The nanobody covered a two-part surface on a plasmid stabilization system protein from Microcystis: the N-terminal strand, with its exposed backbone edge, and an adjoining helical face where hydrophobic side chains lay among lysines and an arginine. The starting design reached both through its CDR3 loop.

Target sequence: MSKIIFSPSARLDLKQVNSYLATKNPQAARNLKEKIQQACKKLAKFLNLGRRRDELIPSLRSFPVEDYLIFYFPLENGIEIARVVSGYRDLDTMFDLD

Starting nanobody: QVQLQESGGGLVQAGGSLRLSCAASGHTSDIDIMGWFRQAPGKEREFVGAIRLRSGSTSYADSVKDRFTISRDNAKNTVYLEMNNLKPEDTAVYYCAADDGFFDFIYYPENYEYWGQGTQVTVSS

Modelled complex:
């Protein structure tokens, strides 16, 4: 019943991550895909499980999966995945903060 | 870039049958899921069913299960929606959608990258 939808940016993020991993280590790519999928299901059930990131964008939350962060917005009936990015990246530049 | 073209819509009496087609063209190599959504006036697009092109696995909304069948012809890059025992409640614009299908979250229109223009299905009582 809960929605799990991906923004255009998150779709691009996931294509990049999968393209990088699948050619080098296909099993790692499959494992990461499964972990991300399970995390999204958990976050849709427990909307406030991720860390608040209001300093980046109001209502944004983040949740770690391996070396990546899932950024999402709680919705009335689910979540919207905003970005899936390496945990080592400069978050301010990714969200165009002034 | 993928283009989708629906065909086969029309007017049919309740209890009748209709077959919709969706032909995909362009850069189709990464597409693994093709689905059907429908939208009645004043309502949001709703999931009807989908097929994974590589495996042939199908999924259907409960409201159409056992009446609608999705099939594929990969040589023609085409999927079909066979609609049987049609009801007035099935009246809607039917849309074909396609995506790479990376995750199993196939029920929401927001998760499909490519869309056709839609074909009208009208079921008279």
């Amino acid at each position: 019943m809960s929605k799990i939808i991906f923004s255009p940016s998150a779709r691009l993020d996931l294509k990049q991550v999968n393209s990088y991993l699948a050619t080098k280590n296909p099993q790692a790519a499959r494992n990461l895909k499964e972990k991300i999928q399970q995390a999204c299901k958990k976050l849709a059930k427990f909307l406030n499980l991720g860390r608040r990131r209001d300093e980046l964008i109001p209502s944004l939350r983040s949740f770690p999966v391996e070396d990546y962060l899932i950024f999402y917005f709680p919705l009335e009936n689910g979540i919207e995945i905003a970005r899936v990015v390496s945990g080592y990246r400069d978050l301010d530049t990714m969200f165009d903060l002034d | 870039q993928v283009q989708l073209q629906e065909s086969g819509g029309g007017l049919v009496q309740a209890g009748g049958s209709l077959r919709l087609s969706c032909a995909a063209s362009g850069h189709t190599s990464d597409i693994d899921i093709m689905g059907w959504f429908r939208q009645a006036p004043g309502k949001e697009r709703e999931f009807v069913g989908a097929i994974r092109l590589r495996s042939g696995s199908t999924s259907y909304a409960d409201s159409v299960k056992d009446r609608f069948t999705i099939s594929r012809d990969n040589a023609k890059n085409t999927v079909y929606l066979e609609m049987n025992n049609l009801k007035p409640e099935d009246t809607a614009v039917y849309y074909c959608a396609a995506d790479d299908g990376f995750f199993d979250f196939i029920y929401y229109p927001e998760n499909y990258e490519y869309w056709g223009q839609g074909t009208q299905v009208t079921v008279s009582s």

Residues are numbered sequentially along each chain, without an antibody numbering scheme. Nothing was measured: all structures were predicted, and each outcome came from comparing their computed interface scores.

## Mutant 1: D100Y and Y108F

Together, D100Y and Y108F ranked better than the start. D100 had only grazed target K15, whereas the longer tyrosine hydrogen-bonded to N18 on the same helix. At the strand, F108 gave up the hydrogen bond from Y108 to the target's S2 backbone but added M1 and I4 to its packing against K3 and I5. Either change could explain the gain, and both were carried forward in the current lead.

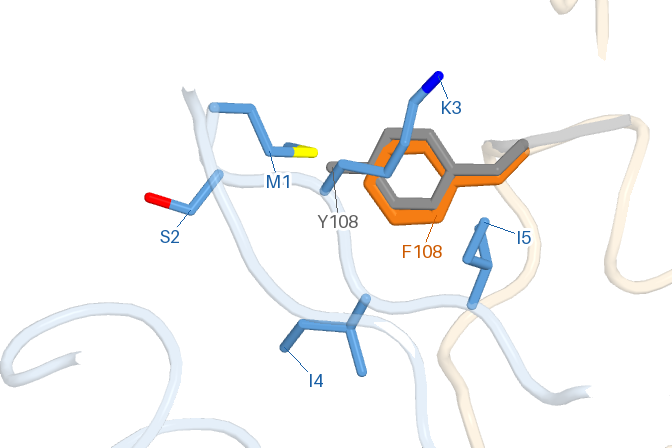
Y108F beside target M1, S2, K3, I4 and I5, with the old side chain gray, the new one orange and the target's residues blue. In every panel, a dashed line is a polar contact in that particular model; the text goes by what most predictions agree on, which may be fewer bonds.

## Mutant 2: F103L and D104A

The pair F103L and D104A was predicted to be very harmful. F103 had nestled among target F6, L14, K33, I36 and Q37, while D104 lay against Q37 and made a backbone hydrogen bond to it. With both side chains trimmed, the nanobody could not be placed reliably, and neither edit could be blamed alone.

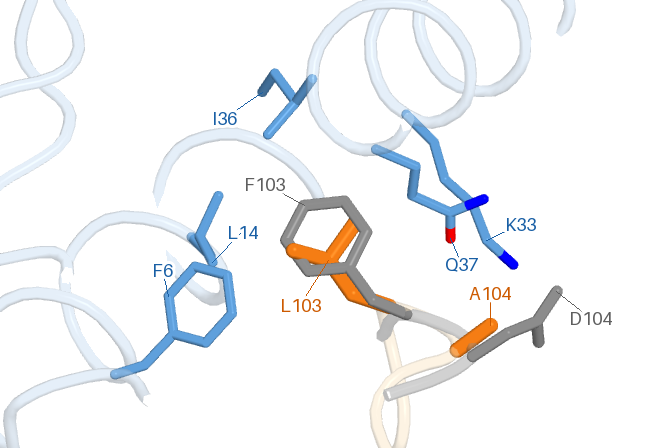
F103L and D104A with target F6, L14, K33, I36 and Q37.

## Mutant 3: E113W

E113W was inferior to the current lead by the score. The glutamate had formed salt bridges with R11 and K15 on a target helix, whereas tryptophan merely rested against R11. Binder E110 gained a backbone hydrogen bond to that arginine, but the new contacts apparently did not make up for removing a negative charge beside a basic patch.

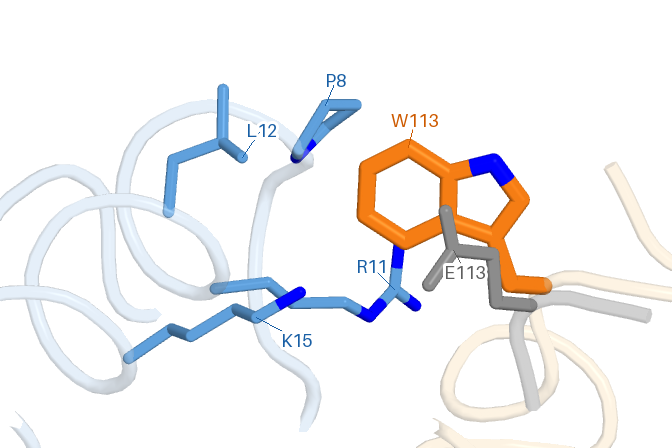
E113W with target P8, R11, L12 and K15.

## Mutant 4: F105D and F108D

The mutant carrying F105D and F108D ranked worse. F105 had spanned the target's strand (I4, F6) and helix (Q37, C40, K41), and F108 had covered its N-terminus. Neither aspartate held a lasting contact, and the nanobody adopted a different pose. Short, charged side chains are costly to strip of water and probably suited these surfaces poorly.

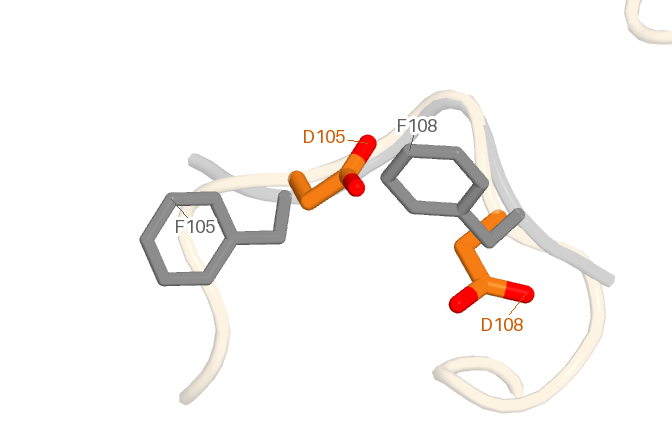
F105D and F108D, with the old binder laid onto the new pose and no target residue near enough to draw.

## Mutant 5: D99E and N111L

Combining D99E with N111L ranked far worse. D99 had formed a salt bridge with target R11. N111 had hydrogen-bonded to the target backbone at I4 and F6, touched I5 and made a backbone hydrogen bond to R11. No dependable pose emerged. Leucine lacks the amide that lets asparagine pair with a strand edge, a plausible cause, although lengthening the acid at 99 may also have mattered.

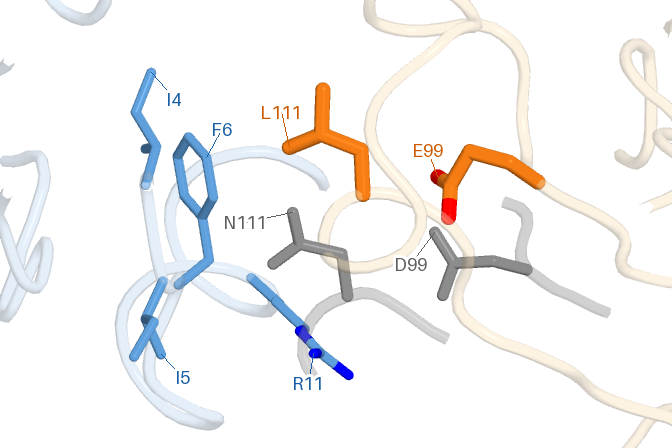
N111L and D99E with target I4, I5, F6 and R11.

## Mutant 6: E110V

On its own, E110V was predicted to be very harmful. Glutamate had paired with target K3 while lying against I5, and without it the binding mode became uncertain. Valine is shorter and cannot complement a lysine, which suggests that charge and reach helped position the loop on the strand.

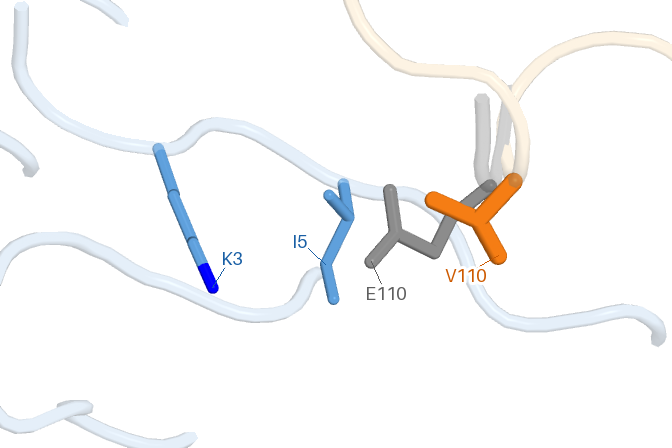
E110V with target K3 and I5.

## Mutant 7: F103L and N111E

F103L together with N111E was far inferior by the score. The edits altered both the ring lodged between target F6 and the helices and the amide facing the target's I4 and F6 backbone. The predicted complex was too uncertain to assign new contacts. A carboxylate cannot donate hydrogen bonds as asparagine does, but this mutant did not separate the two edits.

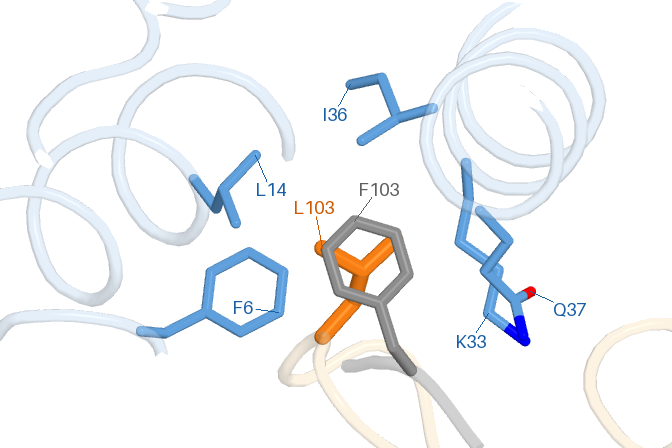
F103L with target F6, L14, K33, I36 and Q37.

## Mutant 8: Y112A and E113S

With Y112A and E113S, the design ranked far worse. Position 112 only brushed target R11 before and after, while S113 replaced salt bridges to R11 and K15 with a hydrogen bond to R11.

The pose shifted: binder F105 left target I4 and F6, and binder D104 lost its backbone bond to target Q37. Binder Y107 and F108 reached target Q37 and F6, respectively, while R52 in CDR2 approached the target's similarly charged K33. The original pair may have helped hold the loop in register.

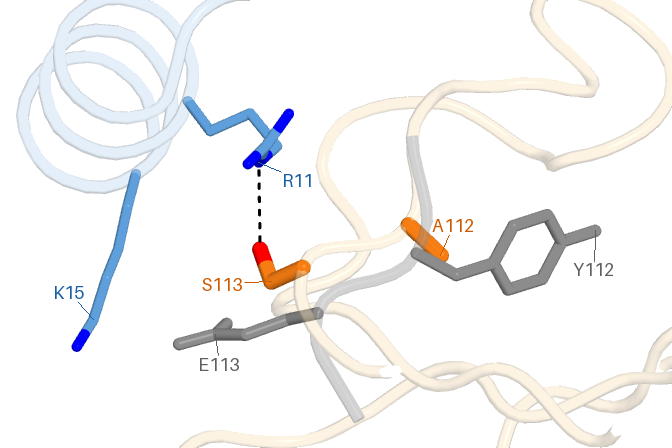
E113S and Y112A with target R11 and K15.

## Mutant 9: E110K and N111M

The edits E110K and N111M were predicted to be strongly harmful, leaving no trustworthy pose. Lysine put a positive charge where glutamate had paired with target K3, and methionine removed the amide suited to the target's I4 and F6 backbone. Either could have disrupted recognition of the strand.

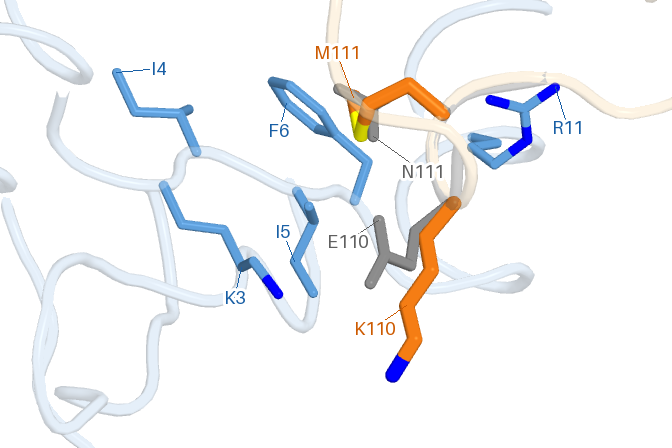
N111M and E110K laid onto the earlier design's pose, with target K3, I4, I5, F6 and R11.

## Mutant 10: F105L

The single edit F105L ranked far worse. Leucine still touched I4 and F6 on the target strand but no longer reached Q37, C40 or K41 on the helix. A new backbone hydrogen bond from binder E110 to target R11 did not compensate. Hydrophobicity alone seemed insufficient here, with the larger, flat ring needed to bridge strand and helix.

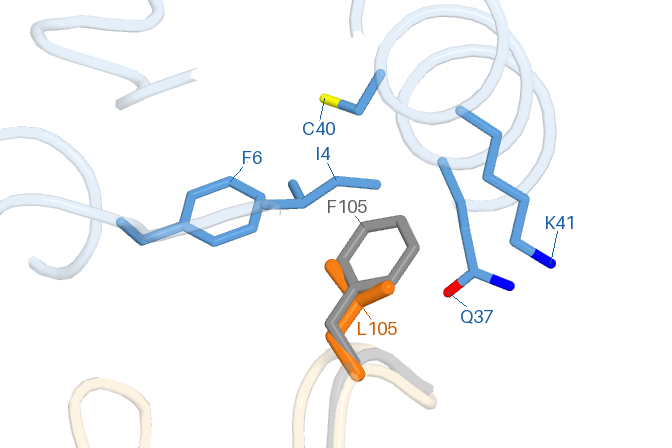
F105L with target I4, F6, Q37, C40 and K41.

## Mutant 11: Y100E and F108D

Y100E with F108D was much inferior by the score. E100 lost the hydrogen bond to target N18 and only skimmed K15, forming no salt bridge. D108 touched target K3 and hydrogen-bonded to the I4 backbone, but gave up the ring's broad packing. Adding acids near lysines was apparently a poor exchange for these aromatic side chains.

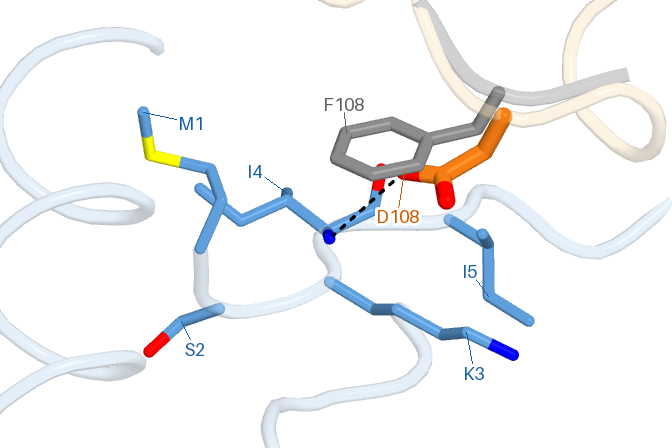
F108D with target M1, S2, K3, I4 and I5.

## Mutant 12: F102W and F108W

The pair F102W and F108W was predicted to be helpful, and both edits joined the current lead. W102 lay against target L14, N18 and K33 as phenylalanine had, though without the backbone hydrogen bond to K33. W108 covered target M1, K3 and I5 but lost I4 in this model. Larger rings may have buried more surface, but the contacts themselves did not explain the gain or show which edit supplied it.

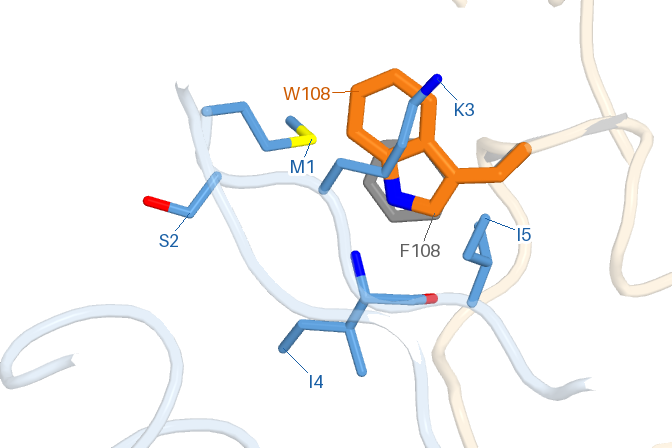
F108W with target M1, S2, K3, I4 and I5.

## Mutant 13: D99P and E113V

D99P plus E113V ranked far worse than the current lead. Both acids had paired with target R11, and E113 also with K15. Proline made no persistent contact, and valine only leaned on R11. Binder E110 gained a backbone bond to that arginine, but binder Y100 lost target N18, and binder F103 lost target K33 and I36. Lost charge pairing and proline's backbone constraint may both have unsettled the loop.

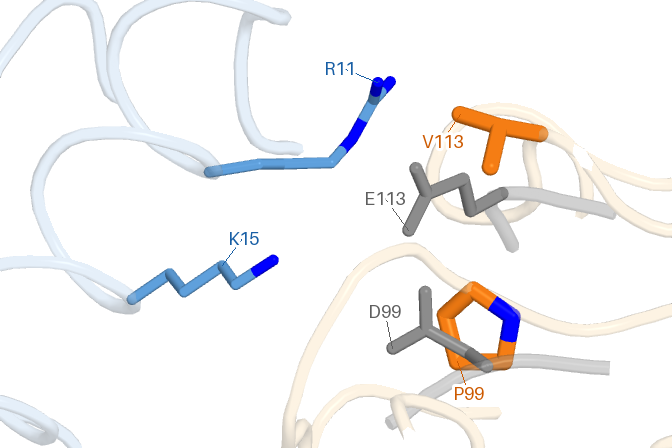
E113V and D99P with target R11 and K15.

## Mutant 14: F105L and Y112K

By the score, F105L with Y112K was far inferior, and its placement on the target was unresolved. F105 had joined the target's strand and helix, whereas Y112 had scarcely met target R11. Since F105L had been very harmful alone, it was the likelier cause, and the lysine's effect remained unknown.

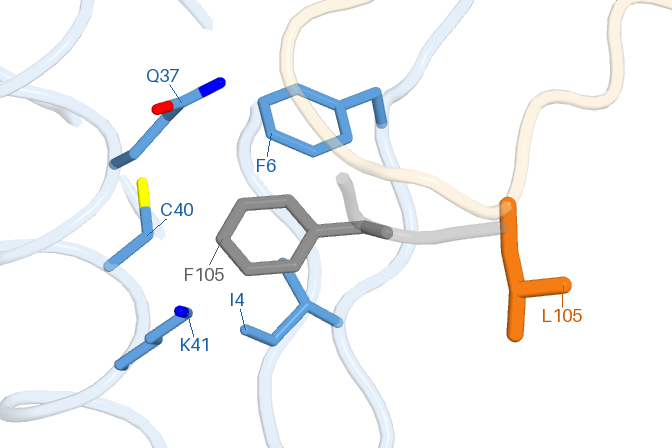
F105L with target I4, F6, Q37, C40 and K41.

## Mutant 15: F103L

The single edit F103L ranked better and entered the current lead. Leucine kept target F6, L14, K33 and Q37, losing only I36. In CDR1, D30 gained packing and a salt bridge with target K15 as binder E113 lost its own bridge there. Binder D104 and N111 lost hydrogen bonds to target Q37 and R11, respectively, and binder R52 neared the positive charge of target K33.

These mixed changes offered no simple explanation, although a smaller side chain may have let the nanobody settle differently. The poor showing of mutants 2 and 7 could thus have reflected their partner edits or the absence of the two tryptophans.

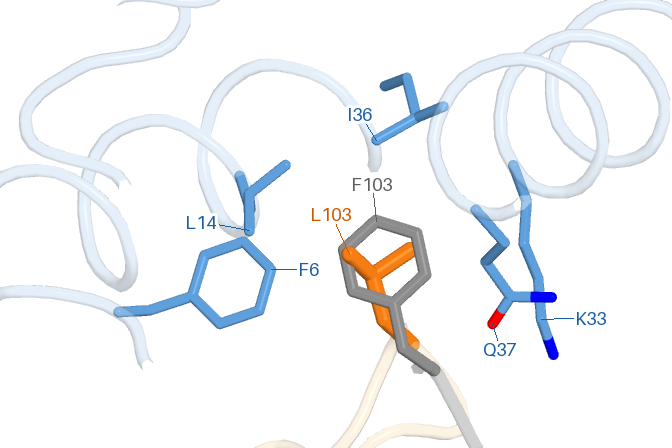
F103L with target F6, L14, K33, I36 and Q37.

## Mutant 16: F105D and W108R

Introducing F105D and W108R was predicted to be very harmful, and no credible pose remained. F105 had filled the space between the target's strand and helix, and W108 had lain along target M1 through I5. Charged replacements probably sacrificed that packing, and arginine may also have been repelled by target K3.

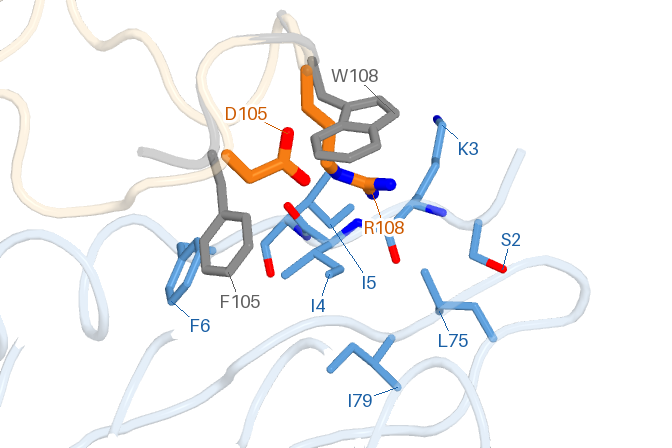
W108R and F105D laid onto the earlier design's pose, with target S2, K3, I4, I5, F6, L75 and I79.

## The resulting design

Mutant 15 was the best overall. It carried D100Y, F102W, F103L and Y108W relative to the start, ranked far better than that design, and had a confidently predicted interface.

Final nanobody: QVQLQESGGGLVQAGGSLRLSCAASGHTSDIDIMGWFRQAPGKEREFVGAIRLRSGSTSYADSVKDRFTISRDNAKNTVYLEMNNLKPEDTAVYYCAADYGWLDFIYWPENYEYWGQGTQVTVSS

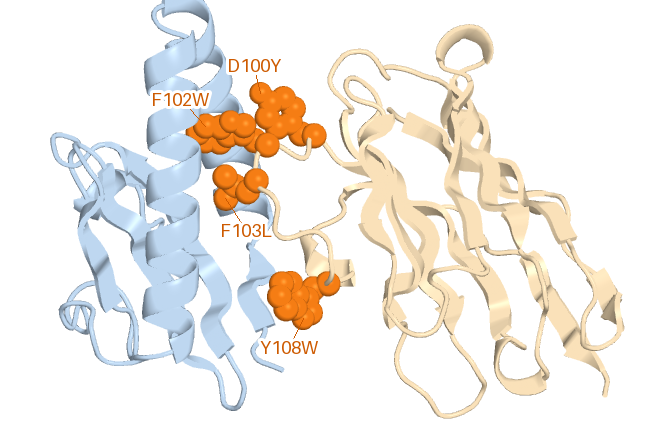
The final complex, with the target pale blue, the binder pale orange and side chains that differ from the start as orange spheres.

## What the target wanted

Along the target strand, the predictions favored phenylalanine at binder position 105 to reach across to the helix, an aromatic ring at 108 over the N-terminus, and glutamate at 110 opposite target K3. Asparagine at 111 suited the strand's backbone, although it was never edited alone.

On the helical face, they favored tyrosine at 100 near target N18, tryptophan at 102 and, in that setting, leucine at 103. In the final model, W102 touched target L14, V17, N18, L32, K33 and I36. Acids at 99 and 113 were best retained near the target's basic R11 and K15, though binder D30 ultimately took over the pairing with K15.

The predictions disfavored shrinking 105, placing charges at 105 or 108, removing the acids at 110 or 113, and combinations that replaced N111. The same phenylalanine-to-leucine edit was predicted to help at 103 and to do great harm at 105, so side-chain size had to be judged site by site.